User: The target is a HEAT repeat domain-containing protein from Chryseobacterium.

Target sequence: MEYKNYNYKNKSEVIKMLENNQNVIEVIIGAINGIDDQKWLEEICIEYILDEDFGIARTAIYGIGDIARIYNNLMNKKIIQDRFNQVKNEKLKFVIQEVNEDLDIFLK

Starting nanobody, numbered sequentially along the chain: QLQLVESGGGLVQAGGSMRLSCAASGTFRGIIMGWHRQAPGKQRELVAKIFISIAEYDDSVKGRFTISRDNTKNTVYLQMNSLKVEDTAVYYCAARKTSGNEWSYWGQGTQVTVSS

Co-folded model of the target and the binder:
């Protein structure tokens, strides 16, 4: 099995992989690194904040922080915070706290 | 658990427009939303689906129908323009998890009747 560095540049490819539940974590990370469309990247992360899989949810939450760092802005602040407030998992709450601290830095 | 409630159906003349709404109870997460329809004597068919920001359409409705999603309201819409008599059907809102292969959540359906 060969390891691939995911750096996606095609939105349709990303959506097709996510739609087929294929390599979701790697695809989210690869999209953030490869596609320059802030609103669209935020929409992807928002979709997965409340995922039942801990690793996927954590990746989406950290992805919000990464987007904020890259763009020095968040376009969907209210929706993101509403989703963060719905998270019940205690370990994910610590991830959210870390990201919110980062957001205080990146969005000032 | 995801529950779906359709609204907006009814009677409309050919050439007219109609908007269907599908309110979802619960949070969208890894969910493909779609509209299916079933005409009398025919099998249920997928009309349009949306995942995140990408929509796909059956060829019979391309250019006339638009599916859209409002995550703040947990609602999916189907805007139907230039309606034809052959669009007459019961329209169903449906949802499928990306981790599954089947449409697992269904609304009760709403009748759309297009008269000539």
């Amino acid at each position: 099995m060969e390891y691939k560095n995911y750096n996606y540049k095609n939105k349709s490819e990303v959506i097709k992989m996510l739609e087929n539940n294929q390599n979701v974590i790697e695809v989210i990370i690869g999209a953030i690194n490869g596609i320059d469309d802030q609103k669209w990247l935020e929409e992807i992360c928002i979709e997965y904040i409340l995922d039942e899989d801990f690793g996927i949810a954590r990746t989406a939450i950290y992805g919000i922080g990464d987007i904020a760092r890259i763009y020095n802005n968040l376009m969907n602040k209210k929706i993101i915070q509403d989703r963060f407030n719905q998270v019940k998992n205690e370990k994910l709450k610590f991830v959210i706290q870390e990201v919110n601290e980062d957001l205080d830095i990146f969005l000032k | 658990q995801l529950q779906l409630v359709e609204s907006g159906g009814g009677l409309v003349q050919a050439g007219g427009s109609m908007r269907l709404s599908c309110a979802a109870s619960g949070t969208f997460r890894g969910i493909i939303m779609g509209w299916h329809r079933q005409a009398p004597g025919k099998q249920r068919e997928l009309v349009a689906k949306i995942f995140i920001s990408i929509a796909e359409y059956d060829d019979s409705v391309k250019g006339r129908f638009t599916i859209s999603r409002d995550n703040t309201k947990n609602t999916v819409y189907l805007q139907m323009n230039s309606l034809k008599v052959e669009d007459t059907a019961v329209y169903y809102c449906a949802a499928r998890k990306t981790s599954g292969n089947e449409w697992s959540y269904w609304g009760q359906g709403t009748q759309v009747t297009v008269s000539s």

Expert: Every structure and every effect on binding here is a computed prediction, not a measurement.

User: Where does a nanobody variant with F to L at position 28, G to S at 30 and I to Q at 52 land relative to the start?

Expert: Below it in predicted binding, so the start stays. The nanobody has no reliable placement on the target with or without these CDR1 and CDR2 edits, so contacts cannot explain the drop.

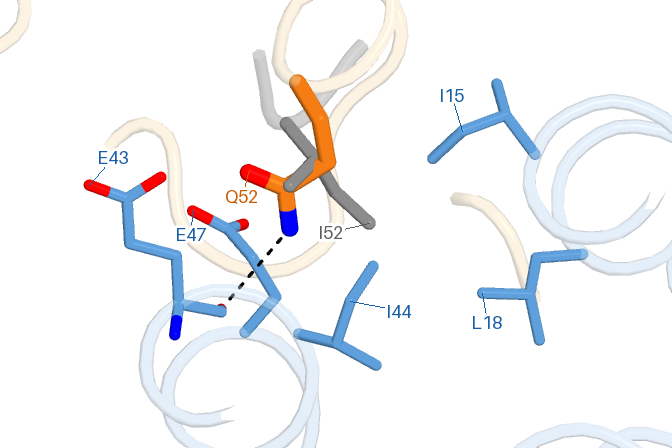
I to Q at position 52, with the old side chain gray, the new one orange, and target I15, L18, E43, I44 and E47 blue. These views use one predicted model apiece and draw its polar contacts as dashes; the text counts only contacts that most of the models share.

User: What's K to W at position 49 likely to do to binding?

Expert: Diminish it, the prediction says. This CDR2 edit trades a flexible, positive side chain for a bulky ring, but the binding geometry remains too uncertain to give a reason.

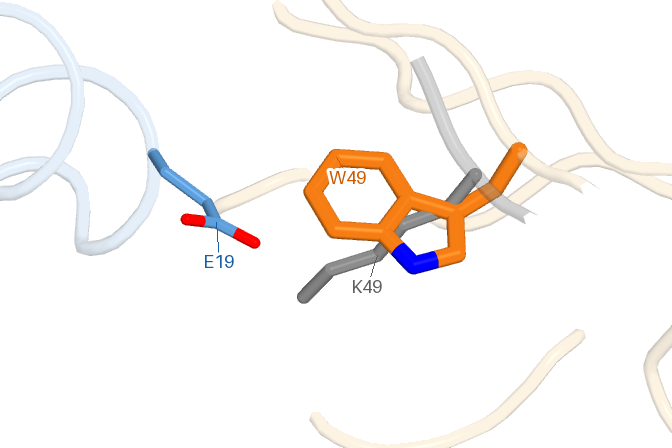
K to W at position 49, with target E19.

User: Briefly: R to S at position 29 and binding?

Expert: It greatly improves predicted binding, and this becomes the best design so far. The nanobody now takes a well-defined position, with S29 in CDR1 resting against target D51 and hydrogen bonding to it. Arginine might seem the natural partner for an aspartate, but a small hydroxyl side chain apparently fits this spot better.

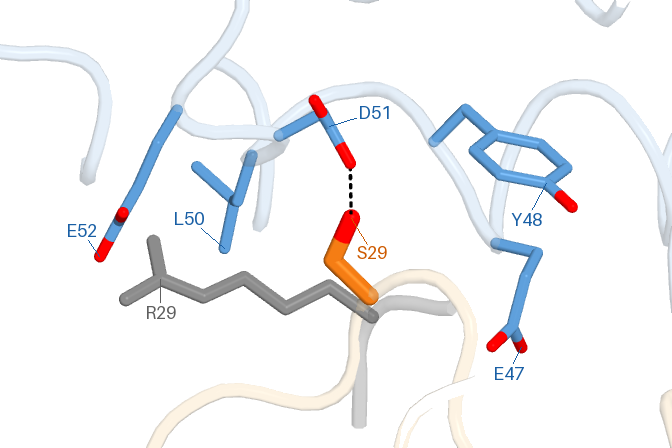
R to S at position 29, with target E47, Y48, L50 and D51.

User: Is binding preserved with F to W at position 51?

Expert: No, it is predicted to fall sharply. In CDR2, F51 lies against target I15, L18 and E19. Tryptophan keeps these and also reaches target E47 and Y48, while binder S53 switches its hydrogen bond from target W40 to E43. The larger ring may push the loop out of its preferred fit despite touching more surface.

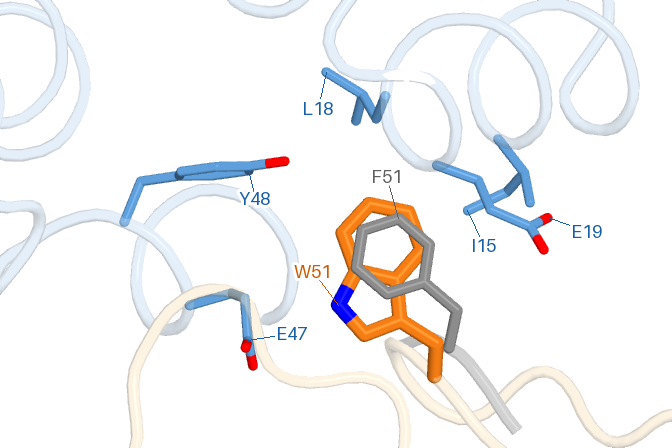
F to W at position 51, with target I15, L18, E19, E47 and Y48.

User: What happens to binding with S to W at position 29, T to Y at 98 and S to Y at 99?

Expert: It is expected to go far down. Before, S29 bonds to target D51, while in CDR3 T98 meets target E19 and S99 grazes target N21. With the aromatic replacements, no dependable arrangement emerges. Crowding is plausible, but no single edit can be blamed.

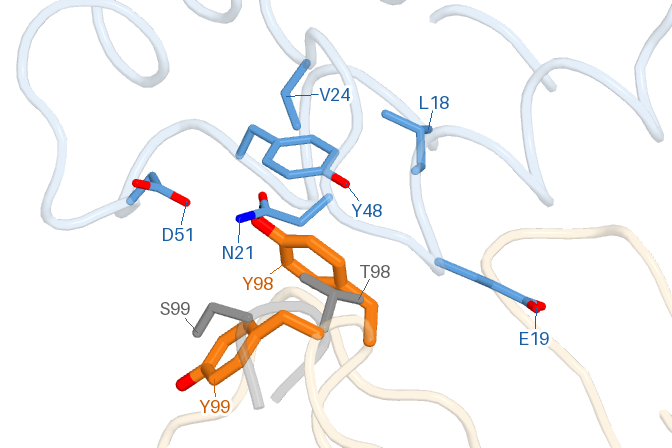
T to Y at position 98 and S to Y at 99, with target L18, E19, N21 and Y48.

User: Where does F to I at position 28, S to L at 29 and T to P at 98 land relative to the best design so far?

Expert: Far below it, as modelled. Position 28 still only brushes target E47, and P98 keeps target E19 while adding N21. L29 leans on target E47 and R83, giving up the bond to D51. Binder T27 also leaves target L50, and the I31 backbone loses its hydrogen bond to target E47. This suggests a dislodged CDR1, though the edits' effects are mixed together.

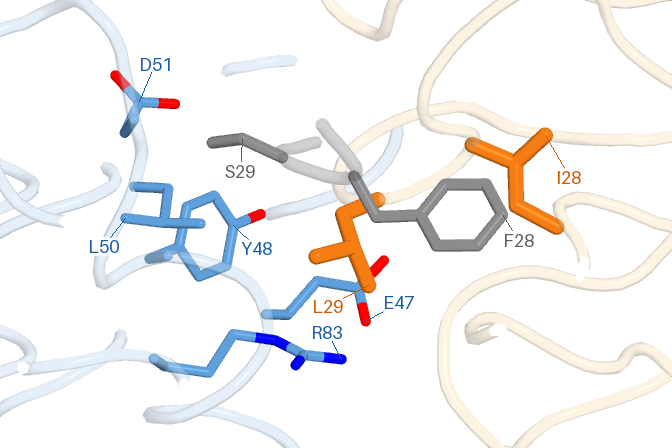
S to L at position 29 and F to I at 28, with target E47, L50, D51 and R83.

User: What's S to L at position 29 likely to do alone?

Expert: Greatly diminish predicted binding. Leucine cannot form serine's hydrogen bond to target D51 and settles against target L50, which binder T27 no longer touches. The new hydrophobic contact seems a poor substitute for that polar anchor.

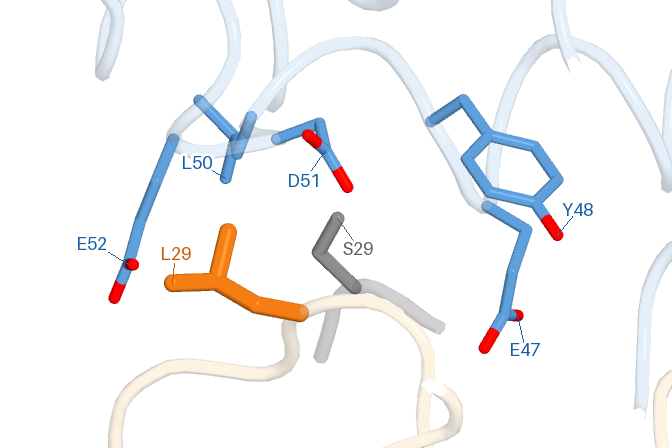
S to L at position 29, with target E47, Y48, L50 and D51.

User: Briefly: T to I at position 27, S to Y at 53, S to H at 99, and binding?

Expert: They impair it in the prediction. I27 keeps the contact with target L50. Y53 hydrogen bonds to target W40 as serine does and adds packing against I15 and W40, while H99 engages target N21 more fully. However, binder I52 loses target I15, and binder R96 loses its salt bridge to target E19. The added bulk may come at the expense of other contacts.

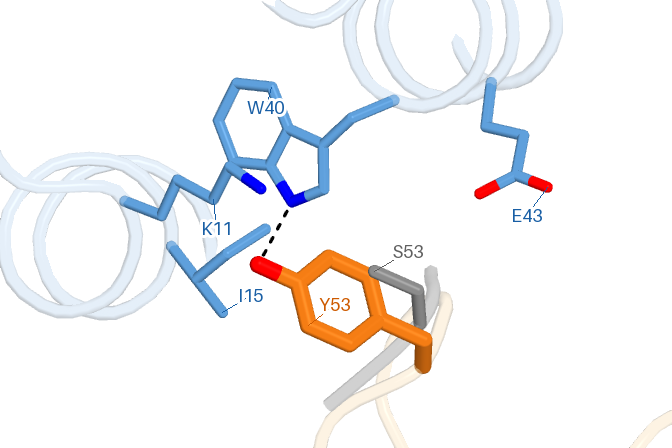
S to Y at position 53, with target K11, I15, W40 and E43.

User: Is binding preserved with I to V at position 54?

Expert: Preserved and improved, by prediction, so V54 joins S29 in the best design so far. The shorter CDR2 side chain still sits against target I15. The hydrogen bond from binder S53 to target W40 and the salt bridge from binder R96 to target E19 disappear, so the contacts do not explain the gain.

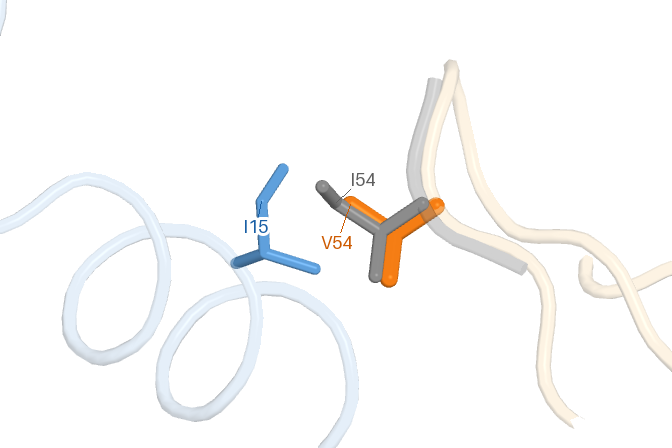
I to V at position 54, with target I15.

User: What happens with S to R at position 29, I to R at 31 and T to Q at 98?

Expert: Computed binding goes down steeply. Beforehand, S29 hydrogen bonds to target D51 and the E47 backbone, the I31 backbone bonds to target E47, and T98 touches target E19. Afterwards the nanobody cannot be placed with confidence. That echoes the start, which also has R29, although the other edits may contribute.

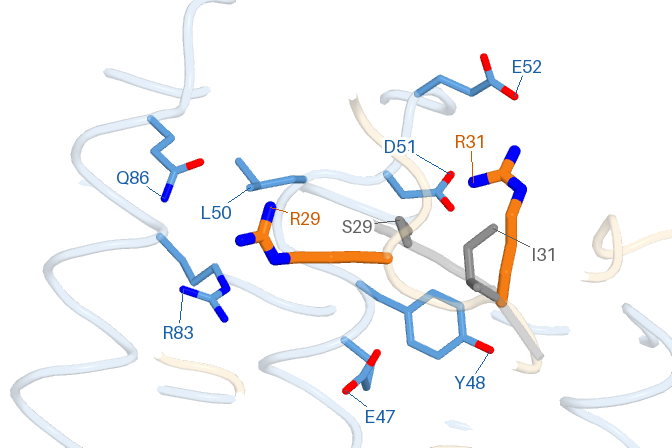
S to R at position 29 and I to R at 31, with target E47, D51, R83 and Q86.

User: Where does F to L at position 51 land against the best design so far?

Expert: Below it in predicted binding. Leucine holds on to target L18 and E19 but loses I15. New contacts from binder S53 to target W40 and from binder T98 to target L18 do not make up the difference. With tryptophan also worse, phenylalanine seems well sized for this patch of helix.

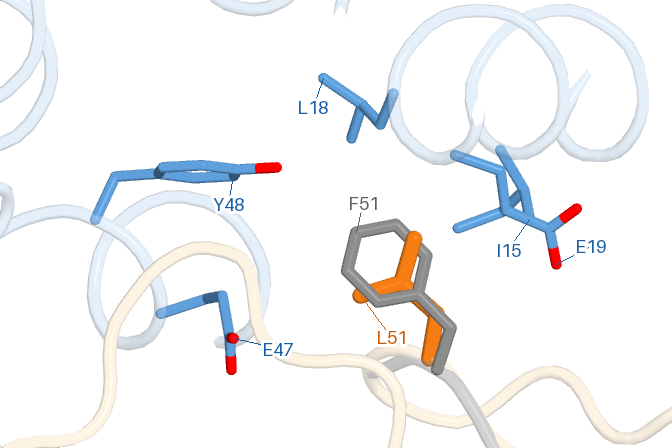
F to L at position 51, with target I15, L18 and E19.

User: What's S to D at position 29 likely to do?

Expert: It is predicted to weaken binding severely. Serine's hydrogen bonds to target D51 and the E47 backbone vanish, and aspartate only skims target E47 and L50, though binder T72 picks up target I79. A negative side chain is probably repelled by this acidic surface, so being small and polar is not enough.

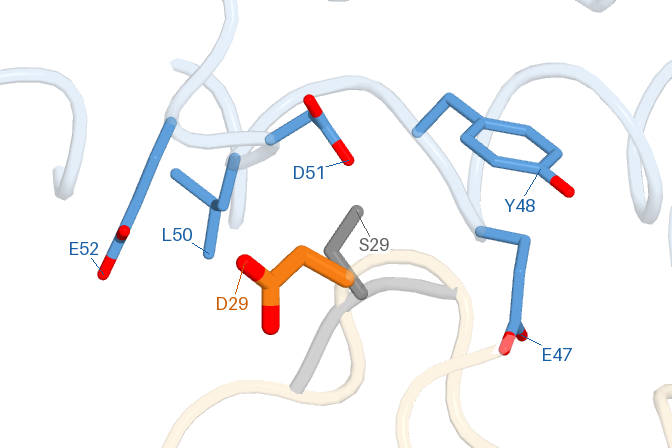
S to D at position 29, with target E47, L50, D51 and E52.

User: Briefly: S to M at position 29, S to R at 53, T to P at 98, and binding?

Expert: They impair modelled binding, and the nanobody sits differently. Position 29 moves from target E47 and D51 to I15, K16 and E19. Position 53 leaves the fringe of target W40 and E43 to hydrogen bond with N21 and, through its backbone, E47. Position 98 moves from target E19 to W40 and E43. Such a rearrangement says little about any one edit.

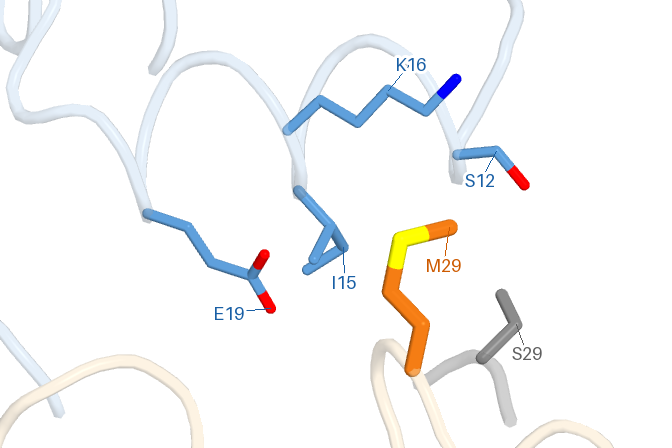
S to M at position 29, with the old binder overlaid on the new pose, and target S12, I15, K16 and E19.

User: Is binding preserved with I to R at position 52, E to H at 56 and T to N at 98?

Expert: No, it is predicted to be much reduced, with no trustworthy placement left. Before, I52 nestles among target I15, E43, I44 and E47, while E56 and T98 lie by target E19. Removing E56's like charge might be expected to help, but losing I52's hydrophobic fit could outweigh that. The variant does not separate these effects.

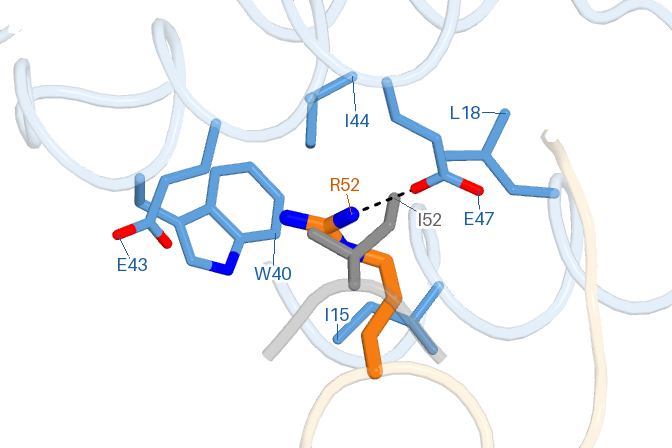
I to R at position 52, with target I15, E43, I44 and E47.

User: What happens with T to N at position 98 alone?

Expert: Predicted binding goes down. Asparagine keeps threonine's contact with target E19, adds N21, and hydrogen bonds to target Y48 and the L18 backbone. Binder S53 also bonds to target E43, and binder R96 pairs with target E19. These gains leave the decline unexplained, a reminder that more hydrogen bonds need not mean a better design.

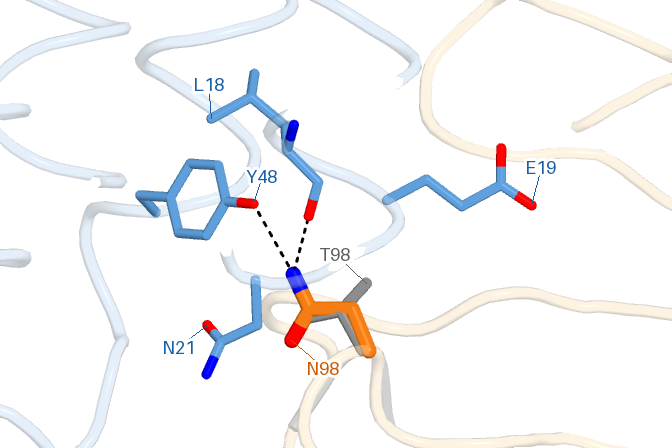
T to N at position 98, with target L18, E19, N21 and Y48.

User: Where does I to N at position 31 land relative to the best design so far?

Expert: Below it, as computed. The backbone hydrogen bond from position 31 to target E47 fades to a glancing touch, and binder S29 leaves target D51 to lie against E47. Since the bond at 31 uses the backbone, isoleucine may matter by holding CDR1 in shape.

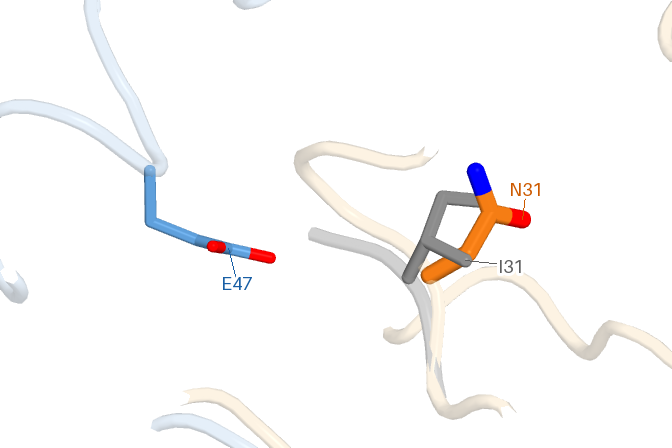
I to N at position 31, with target E47.

User: What are I to E at position 31, I to E at 32 and I to V at 52 likely to do?

Expert: Diminish predicted binding by a wide margin. E31 keeps the backbone bond to target E47 but puts a negative charge beside it. E32 replaces packing against target E19 with another like-charge encounter, and V52 loses target E43 while keeping I15, I44 and E47. Target E19 gains packing and a backbone bond with binder S99, but loses binder T98 and its salt bridge to K49. Repulsion is a likely contributor.

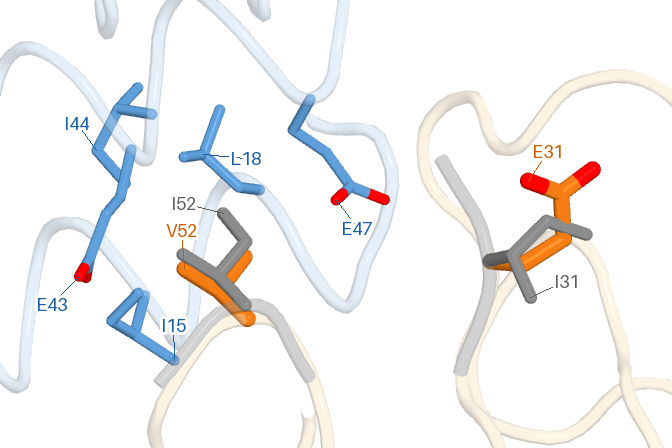
I to V at position 52 and I to E at 31, with target I15, E43, I44 and E47.

User: Briefly: F to L at position 28, V to S at 54, S to G at 99, and binding?

Expert: They improve predicted binding, and all three enter the best design so far. Position 28 stays peripheral, brushing target E47 but no longer R83, and S54 keeps the contact with target I15. Where S99 only grazes target N21, G99 forms a backbone-to-backbone hydrogen bond with target E19, perhaps helped by glycine's flexibility. Binder S29 and F51 gain packing against target Y48 and E47 respectively, and binder S53 bonds to target E43. The credit belongs to the combination.

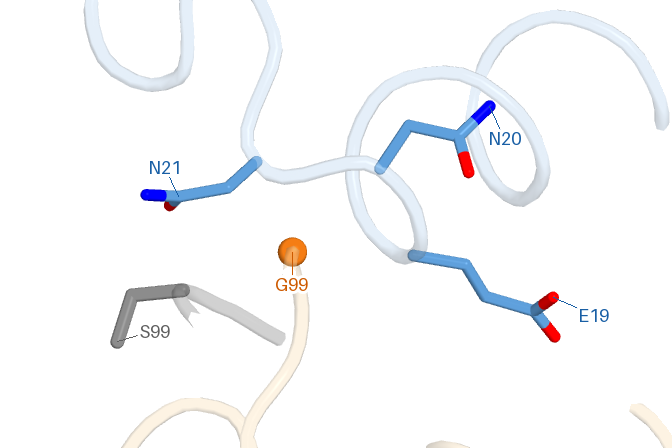
S to G at position 99, with target E19, N20 and N21.

User: Is binding preserved with S to A at position 54?

Expert: Yes, essentially preserved in the prediction, and S54 stays. Alanine touches target I15 as serine does, suggesting the hydroxyl is dispensable. Binder N74 gains a hydrogen bond to target R83, while binder T27 and S29 lose their packing against target L50 and Y48.

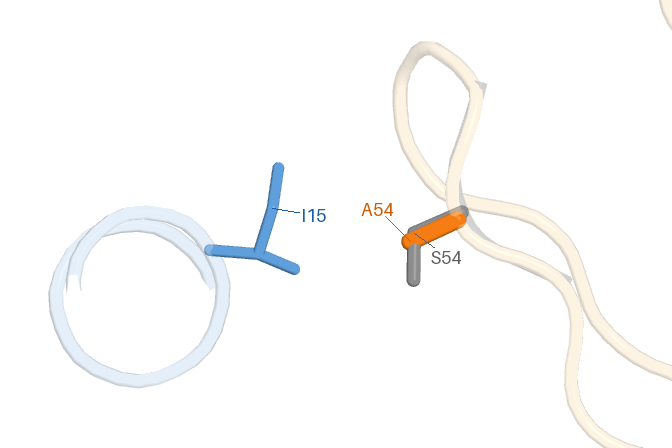
S to A at position 54, with target I15.

User: Which design is best overall?

Expert: The one with F to L at position 28, R to S at 29, I to S at 54 and S to G at 99. It has a confidently modelled interface and is predicted to bind far better than the start.

Its sequence: QLQLVESGGGLVQAGGSMRLSCAASGTLSGIIMGWHRQAPGKQRELVAKIFISSAEYDDSVKGRFTISRDNTKNTVYLQMNSLKVEDTAVYYCAARKTGGNEWSYWGQGTQVTVSS

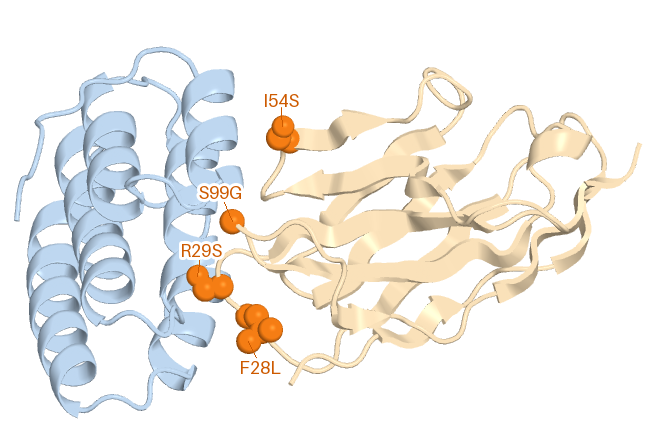
The whole final complex, with the target pale blue, the binder pale orange, and side chains that differ from the start as orange spheres.

User: What does this target want from a binder?

Expert: The predictions favor a close fit to an acidic helical surface with hydrophobic patches. In CDR1, that means serine at 29 bonding to target D51, T27 against target L50, and the G30 and I31 backbones bonding to target E47. In CDR2, they favor phenylalanine at 51 over a larger or smaller hydrophobic residue, covering target I15, L18, E19 and E47. Beside it, I52 reaches target I15 and I44, S53 bonds to target E43, and a small residue suffices at 54.

Binder K49 and framework R69 form salt bridges with target E19 and E47 respectively. Target E19 also meets binder I32, T98 and the G99 backbone, with threonine preferred to asparagine at 98.

The predictions argue against bulk or charge at 29, asparagine at 31 and tryptophan at 49. On the less direct evidence of combined edits, they also disfavor acidic residues at 31 and 32, polar or charged ones at 52, and large rings at 98 and 99.